A tryptophan on one of the target's helices is the most distinctive residue of this site, which also takes in a strand, nearby loops and several charged side chains. The target is a macro domain-containing protein from Gemmatimonadota, possibly a single domain of it, and the binder is an 82-residue minibinder. All structures here are computer models, and every effect on binding is predicted from them, not measured.

Target sequence: MIEVVVEDLAFLKVDAVLRPASDSLDPVASVSSRLDQLAGPAFAEERRIQSAMEVGSAVVTGAGDLSAQFVIHIVIRGERSNATTDSVRRALTSAWQRAAAWGLERIAGPPVGAGAGQLALADAAELMAQTFAVHCRSGRPPTSLQIVVERDDERDIIEAAIRRVDR

Starting binder: MTAEEEARAALEEAEELAKDFDIPSPKGFERFKKTAIERVKNANKGLKLSLSTVDGKAFIELALYDADTGVKEGSIVFIEKD

In silico complex, binder last:
């Protein structure tokens, strides 16, 4: 089940939040930076001990002071490259596999890959819906995805994009 | 010793070692404990405990990995108290 909500991702009580990141786990979007800020210094230390990641991969860590139980770091680009449709699709696929491996049922995330120089909001939403639907055919977790935005007009765009994927 | 028995032993050892450590994600750790054994038992995962030092601070890492590929799928850490 996919829902689109206008909420603050940092305070959602879900099993895990999706955090867009670079291959060094640096924040690559304003939402990533906000999550890092609110998760606190211990989360920063936990994140820092992770090895460098491949683009298209994902890793689960604790969520520090966030309301979620875990963070799934989604590596959508390198430090000096832009996210592409391919890199975002691969990273999202990895994220669903990690959620399944960790038994995480309820996931919330931003429109992963959206942003200046990156993907259009609707395209990011379509990728999230497409990869989630493919993964859910396996019958494994997650079973719930909340796509979290800041404004009502963003919600309208994303809901329209998701409806196109259902067809 | 089965993979389940090894994973239970790793969790017990982590909790003992962590008495002198902070848990950055206590909710995550409690959830991890509840599900990790089931994943080892039913999903061909492994659970590995390791100790490391980064910039003079000790960390205990409890990592879940795919037993076939060796890929680390994630971890919970405990951080040396200041």
């Amino acid at each position: 089940m996919i829902e689109v909500v206008v909420e603050d991702l940092a305070f959602l009580k879900v099993d895990a939040v999706l955090r867009p990141a670079s291959d060094s786990l640096d924040p690559v979007a304003s939402v990533s930076s906000r999550l890092d800020q609110l998760a606190g210094p211990a989360f920063a230390e936990e994140r820092r001990i992770q090895s460098a990641m491949e683009v298209g991969s994902a890793v689960v860590t604790g969520a520090g002071d966030l309301s979620a139980q875990f963070v799934i770091h989604i590596v959508i680009r390198g430090e000096r490259s832009n996210a592409t449709t391919d890199s975002v699709r691969r990273a999202l696929t990895s994220a669903w596999q990690r959620a399944a491996a960790w038994g995480l049922e309820r996931i919330a995330g931003p429109p992963v890959g959206a942003g200046a120089g990156q993907l259009a909001l609707a395209d990011a939403a379509e990728l999230m819906a497409q990869t989630f639907a493919v993964h859910c055919r396996s019958g494994r977790p997650p079973t719930s995805l909340q796509i979290v935005v800041e404004r009502d007009d963003e919600r309208d765009i994303i809901e329209a994009a998701i409806r196109r994927v259902d067809r | 010793m089965t993979a389940e028995e090894e994973a239970r032993a790793a969790l017990e050892e982590a909790e003992e070692l962590a008495k002198d450590f902070d848990i950055p994600s206590p909710k995550g750790f409690e959830r991890f404990k509840k599900t990790a054994i089931e994943r080892v038992k039913n999903a061909n995962k492994g659970l590995k405990l390791s100790l490391s030092t980064v910039d003079g601070k000790a960390f205990i890492e409890l990592a879940l990995y795919d037993a076939d590929t060796g890929v680390k799928e994630g971890s919970i850490v405990f951080i040396e108290k200041d």

Each mutant is built on the current lead, the best design so far, which at first is the starting binder. Substitutions are always in the binder.

## Mutant 1

Binder Val54 grazes target Arg48 and Ile49, while Val77, on the third strand, packs against target Glu46 and Ile49. Is binding better or worse with Val54Asp/Val77Lys?

Prediction: Much worse, most likely. No reliable bound arrangement emerges. Burying charge beside target Ile49 may be costly, but neither substitution is tested alone.

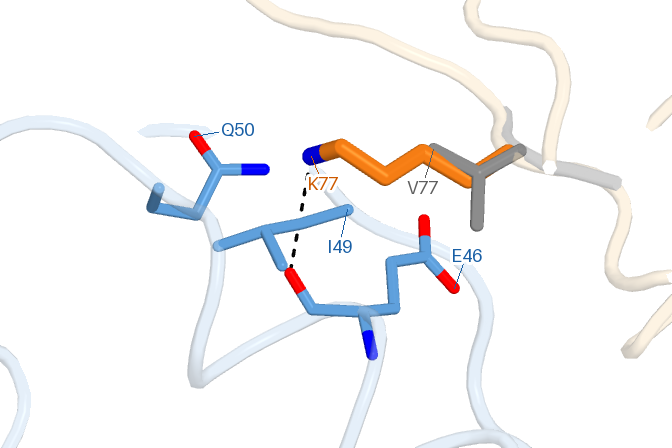
Val77Lys near target Glu46, Ile49 and Gln50, with the old side chain gray, the new one orange and target residues blue. Each close-up shows one of several predicted models, with close polar atoms joined by dashes; the text goes by what most predictions agree on, which may be fewer bonds.

## Mutant 2

Binder Lys27 hydrogen-bonds to the backbone of target Leu66, and Phe59 rests on target Glu45 and Ile49. Binder Glu73 pairs its backbone with target Val60 and leans on Arg98. Does Lys27Met/Phe59Arg/Glu73Trp improve recognition of the target?

Prediction: No, recognition worsens greatly, and the model cannot place the binder with confidence. Removing an acid near target Arg98 could contribute, as could losing the aromatic packing.

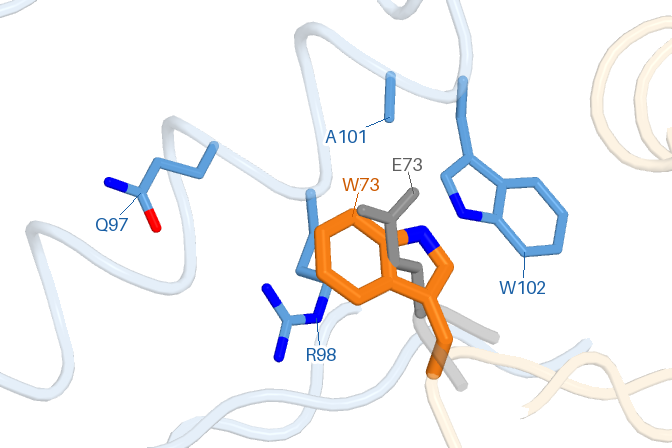
Glu73Trp with target Gln97, Arg98, Ala101 and Trp102.

## Mutant 3

Phe32, on the binder's second helix, lies against target Trp102. Binder Ser75 hydrogen-bonds to target Gln50 and pairs its backbone with Val60. Claim: Phe32Leu/Ser75Asn binds better than the current lead. Agree or disagree?

Prediction: Disagree; it should bind far worse. The docking becomes uncertain. Leucine may cover the tryptophan less well, or asparagine may crowd the paired strands.

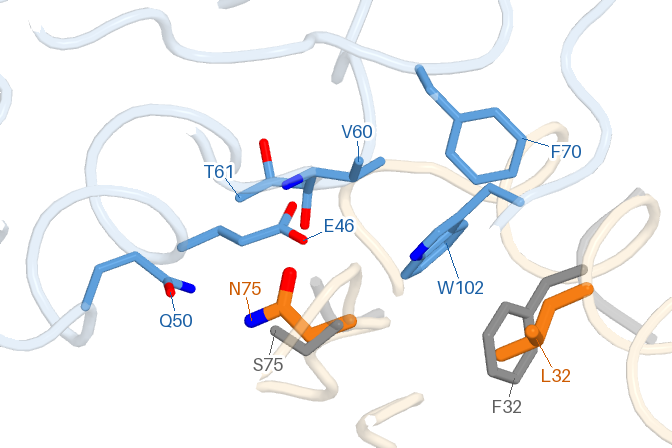
Ser75Asn and Phe32Leu laid onto the earlier pose, with target Glu46, Gln50, Val60, Phe70 and Trp102.

## Mutant 4

Binder Pro24 touches target Ala42 from a loop, Lys27 bonds to the target's Leu66 backbone, and Asp55 forms a salt bridge with target Arg48. Which direction does binding move with Pro24His/Lys27Trp/Asp55Glu?

Prediction: Steeply downward. No trustworthy complex is found. Glutamate keeps the charge, so the bulky new rings are tempting suspects, though its extra length could matter too.

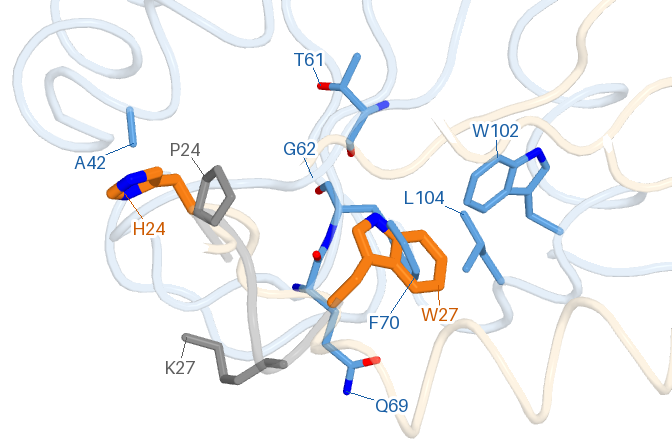
Lys27Trp and Pro24His laid onto the earlier pose, with target Ala42, Gly62, Gln69, Phe70 and Trp102.

## Mutant 5

Gly28, in the binder's second helix, only brushes target Gln69 and Phe70. Binder Val77 sits against target Glu46 and Ile49. How would binding shift with Gly28Tyr/Val77Arg?

Prediction: It would likely weaken drastically. The binder finds no convincing position. Tyrosine may be too large for the gap, and this is another poor result with a long, positive side chain at 77.

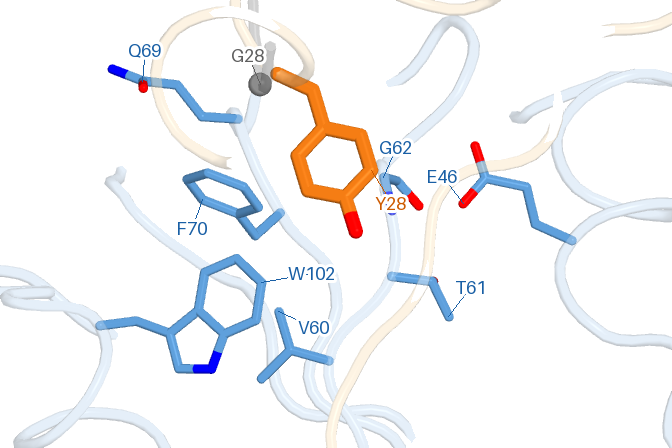
Gly28Tyr with target Val60, Gly62, Gln69, Phe70 and Trp102.

## Mutant 6

Binder Arg31 forms a salt bridge with target Asp15, hydrogen-bonds to Gln69 and the Gly103 backbone, and packs on Gln69 and Phe70. Binder Phe59 covers target Glu45 and Ile49. Could Arg31Val/Phe59Glu boost binding?

Prediction: No, it likely reduces binding severely. The modelled complex is unreliable. Valine cannot supply arginine's polar bonds, and a glutamate at 59 may be repelled by target Glu45.

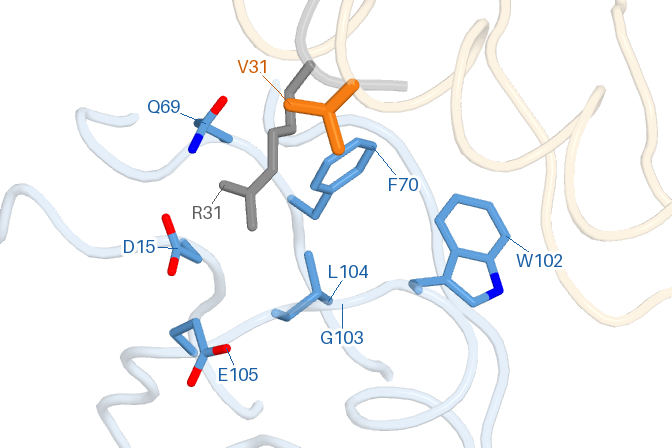
Arg31Val with target Asp15, Gln69, Phe70 and Gly103.

## Mutant 7

Binder Phe32 contacts target Trp102, and binder Asp55 pairs with target Arg48. Does binding get worse or better with Phe32Gln/Asp55Glu?

Prediction: Far worse, most likely, with no dependable docking. Polar glutamine is plausibly a poor partner for the tryptophan ring. However, Asp55Glu also appears in mutant 4, so it remains a suspect.

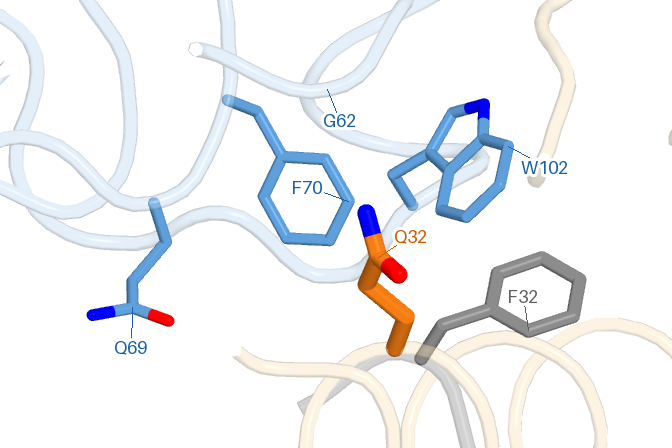
Phe32Gln with target Gly62, Gln69, Phe70 and Trp102.

## Mutant 8

Binder Gly28 scarcely reaches target Gln69 and Phe70. Gly74, on the binder's third strand, is similarly loose against target Val59, Val60 and Trp102. Does Gly28Ala/Gly74Ala give better recognition?

Prediction: Yes, recognition improves greatly. Ala28 packs against target Gln69 and Phe70, and Ala74 against Val60 and Trp102. Binder Glu73 gains a salt bridge with target Arg98, and Glu61 meets target Ile49. Binder Pro24 moves from target Ala42 to Gly64, while Ser25 loses its contacts with target Gly62 and Ala63.

The methyl groups probably fill small gaps and may steady the backbone, though their separate shares are unknown. This mutant becomes the current lead.

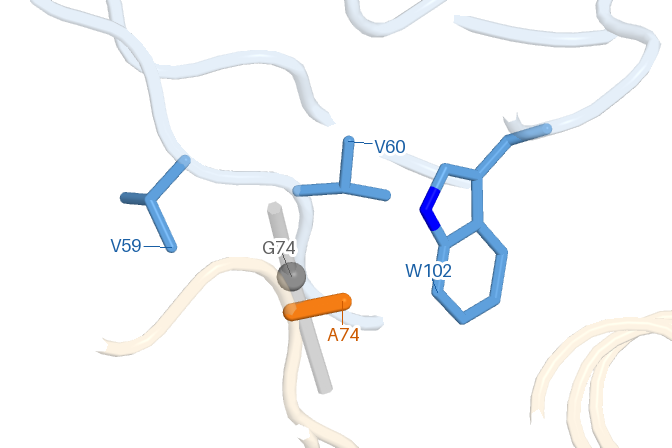
Gly74Ala with target Val59, Val60 and Trp102.

## Mutant 9

Binder Val54 now rests on target Glu45, and Phe59 on Glu45 and Ile49. Binder Lys72, in a loop, skims target Ile49, Gln50, Val59 and Arg98. Claim: Val54Arg/Phe59Tyr/Lys72Leu outperforms the current lead. Agree or disagree?

Prediction: Agree, it should bind better. Arg54 forms a salt bridge with target Glu45 and packs on Arg48, despite their like charges. Tyr59 stays on target Glu45, Leu72 settles against target Val59, and binder Glu61 leaves target Ile49. The charge pair and the hydrophobic contact could each help. All three substitutions carry forward.

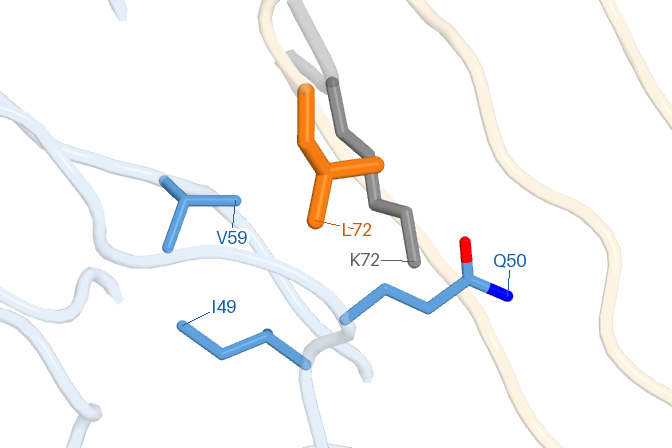
Lys72Leu with target Ile49, Gln50 and Val59.

## Mutant 10

Binder Thr35 lies against target Trp102, whereas Lys33 and Leu49 make no lasting contact with the target. Which way does binding move with Lys33Val/Thr35Val/Leu49Val?

Prediction: Downward. Val35 still touches the tryptophan and the other two remain off the interface, so contacts do not explain the loss. Valine's weak preference for helices may unsettle the binder's second helix.

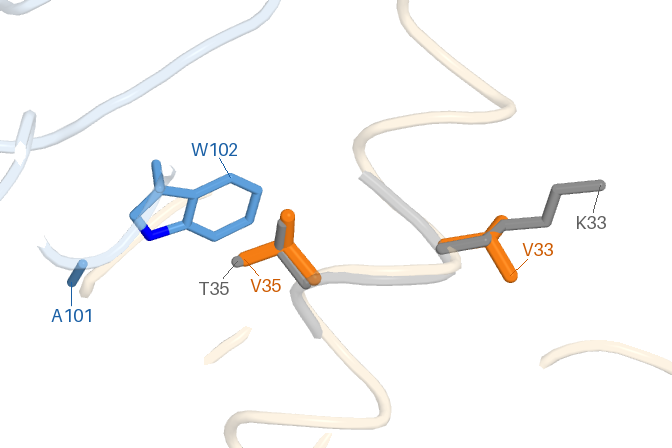
Thr35Val and Lys33Val with target Ala101 and Trp102.

## Mutant 11

Binder Phe21 sits in a loop without steady target contact, and Ile79, on the third strand, touches target Pro41. How would binding shift if the binder took on Phe21Tyr/Ile79Arg?

Prediction: It would probably weaken a great deal. Yet Arg79 still meets target Pro41 and Tyr21 stays clear of the target, leaving the drop unexplained.

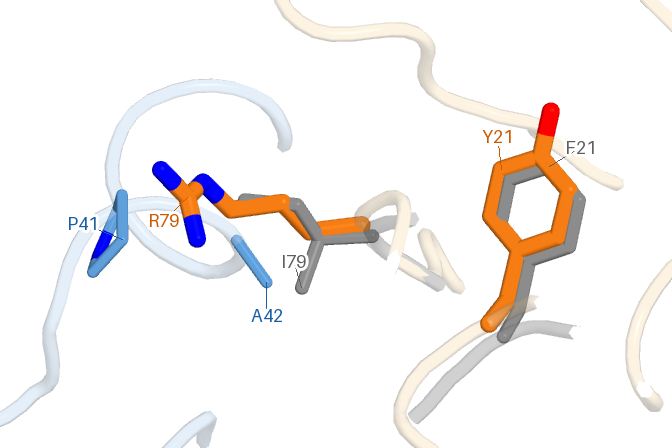
Ile79Arg and Phe21Tyr with target Pro41 and Ala42.

## Mutant 12

Binder Lys27 now just grazes target Gln69. Binder Arg31 bonds to target Asp15, Gln69 and the Gly103 backbone while lying on Phe70. Could Lys27Asn/Arg31Leu strengthen binding?

Prediction: No, it likely reduces binding sharply. Asn27 remains marginal, and Leu31 keeps only the packing on target Phe70. Binder Glu61 returns to target Ile49. Losing arginine's salt bridge and hydrogen bonds is the likeliest cause, consistent with mutant 6.

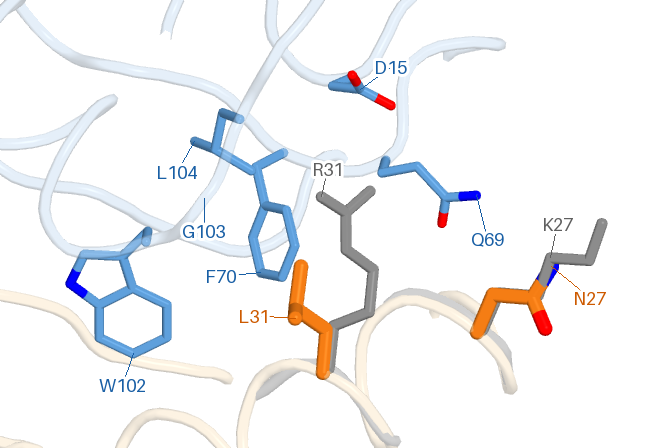
Arg31Leu and Lys27Asn with target Asp15, Gln69, Phe70 and Gly103.

## Mutant 13

Glu61, on the binder's second strand, has no steady partner on the target, and Ile79 touches target Pro41. Is binding worse or better with Glu61Arg/Ile79Arg?

Prediction: Better, most likely. Arg61 hydrogen-bonds to the backbone of target Glu45 and Arg48, while Arg79 keeps the Pro41 contact. Since Ile79Arg also occurs in the much weaker mutant 11, Arg61 is the more plausible source of the gain: its long, positive side chain suits backbone carbonyls beside an acidic patch. Both substitutions join the current lead.

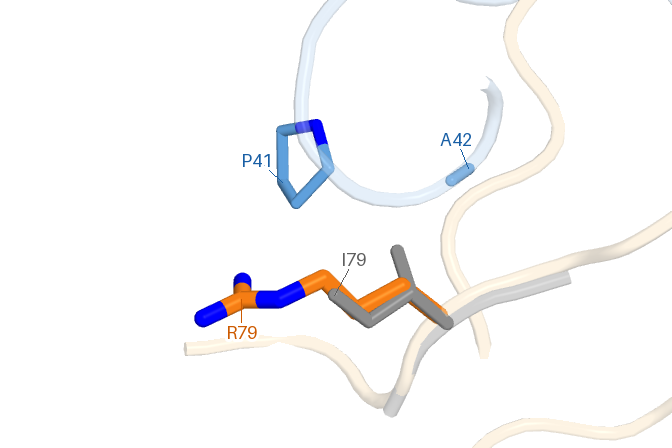
Ile79Arg with target Pro41 and Ala42.

## Mutant 14

Binder Arg39 packs on target Ala101, close to the like charge of Arg98. Binder Ser75 now hydrogen-bonds to target Glu46 and pairs its backbone with Val60 and Gly62. Does Arg39Leu/Ser75Ala improve recognition?

Prediction: No, recognition worsens. Leu39 shifts onto target Trp102, and Ala75 keeps the backbone pairing but cannot bond to Glu46. Hydrogen bonds from binder Arg61 to target Glu45 and from binder Glu73 to target Trp102 also vanish. These losses seem to outweigh any relief of repulsion around target Arg98.

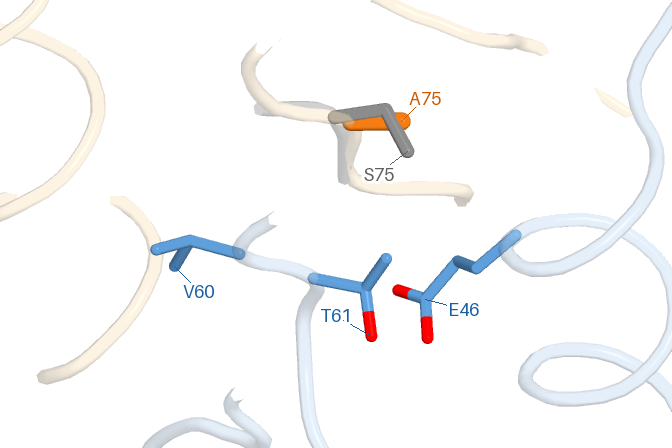
Ser75Ala with target Glu46, Val60 and Thr61.

## Mutant 15

Binder Arg39 rests on target Ala101 near Arg98, and binder Arg61 bonds to the backbone of target Glu45 and Arg48. Claim: Arg39Gln/Arg61Gln is a better binder than the current lead. Agree or disagree?

Prediction: Disagree; it should bind worse. Gln39 hardly reaches target Ala101, Gln61 loses steady contact, and binder Glu73 again loses its bond to target Trp102. Glutamine may be too short at either position.

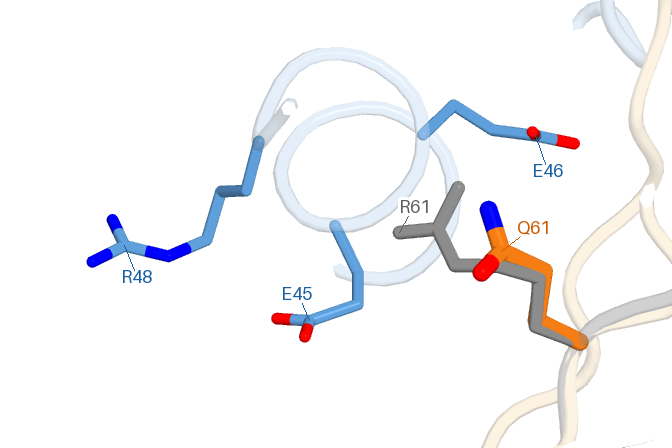
Arg61Gln with target Glu45, Glu46 and Arg48.

## Mutant 16

Binder Lys27 packs against target Gln69. Binder Arg54 forms a salt bridge with target Glu45 and lies along Arg48. Which direction does binding take with Lys27Gln/Arg54Phe?

Prediction: Neither; it stays about flat. Gln27 hydrogen-bonds to target Gln69, Phe54 keeps the packing on Arg48, and binder Arg61 takes over the salt bridge with Glu45. That handover may make Arg54 replaceable. The current lead is retained.

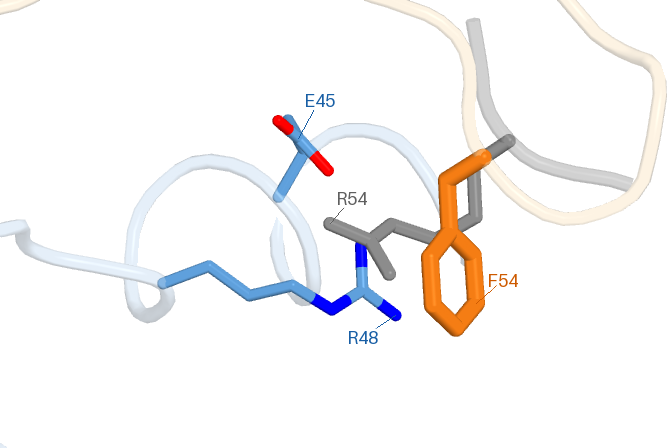
Arg54Phe with target Glu45 and Arg48.

## Mutant 17

Binder Glu12, on the first helix, and Phe21 lack steady target contacts, while Thr35 touches target Trp102. How would binding respond to Glu12Ala/Phe21Tyr/Thr35Ile?

Prediction: It would probably not shift much. Ile35 keeps the tryptophan contact, and Ala12 and Tyr21 stay off the interface. Both substitutions of mutant 11 thus appear tolerable in other combinations, and so does a hydrophobic residue at 35. The current lead is unchanged.

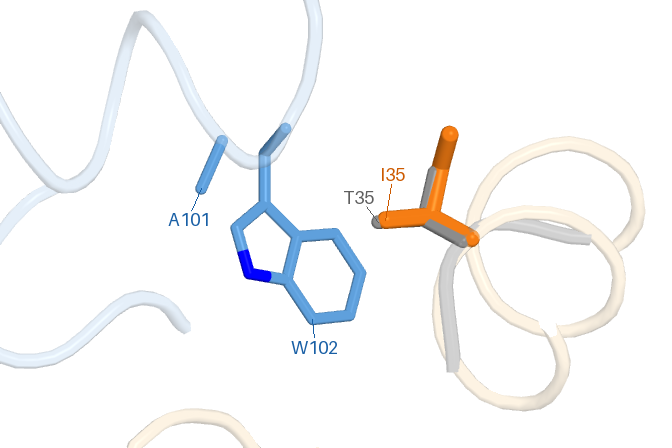
Thr35Ile with target Ala101 and Trp102.

## The final design

The best design overall is mutant 13, carrying Gly28Ala/Val54Arg/Phe59Tyr/Glu61Arg/Lys72Leu/Gly74Ala/Ile79Arg. It is predicted to bind far better than the starting binder, through a confidently modelled interface.

Final binder: MTAEEEARAALEEAEELAKDFDIPSPKAFERFKKTAIERVKNANKGLKLSLSTRDGKAYIRLALYDADTGVLEASIVFREKD

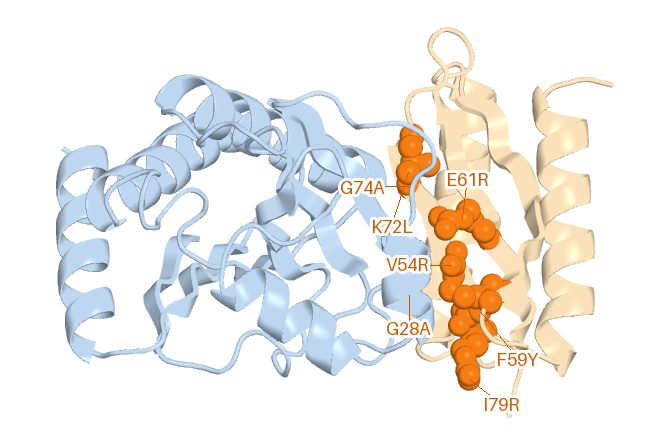
The final complex, with the target pale blue, the binder pale orange and side chains that differ from the start as orange spheres.

## What this target wants

The predictions favor a binder strand that pairs with target Val60 and Gly62, alongside close packing around target Phe70 and Trp102. Alanines at binder positions 28 and 74 fit this surface, together with Phe32, Thr35 and Leu64. Binder Leu72 adds hydrophobic contact with target Val59.

Around that core, the models favor specific polar partners: binder Arg31 for target Asp15, Gln69 and Gly103; binder Glu73 for target Arg98 and Trp102; and binder Ser75 for target Glu46. The target's Glu45 and Arg48 suit arginine at binder position 61 and an aromatic ring at 59. Binder positions 27, 35 and 54 appear more forgiving.

The predictions argue against a large ring at binder position 28, charge at 59 or 77, and replacing Arg31, Phe32, Arg39, Arg61 or Ser75. Because every mutant combines substitutions, these warnings are inferences about individual positions.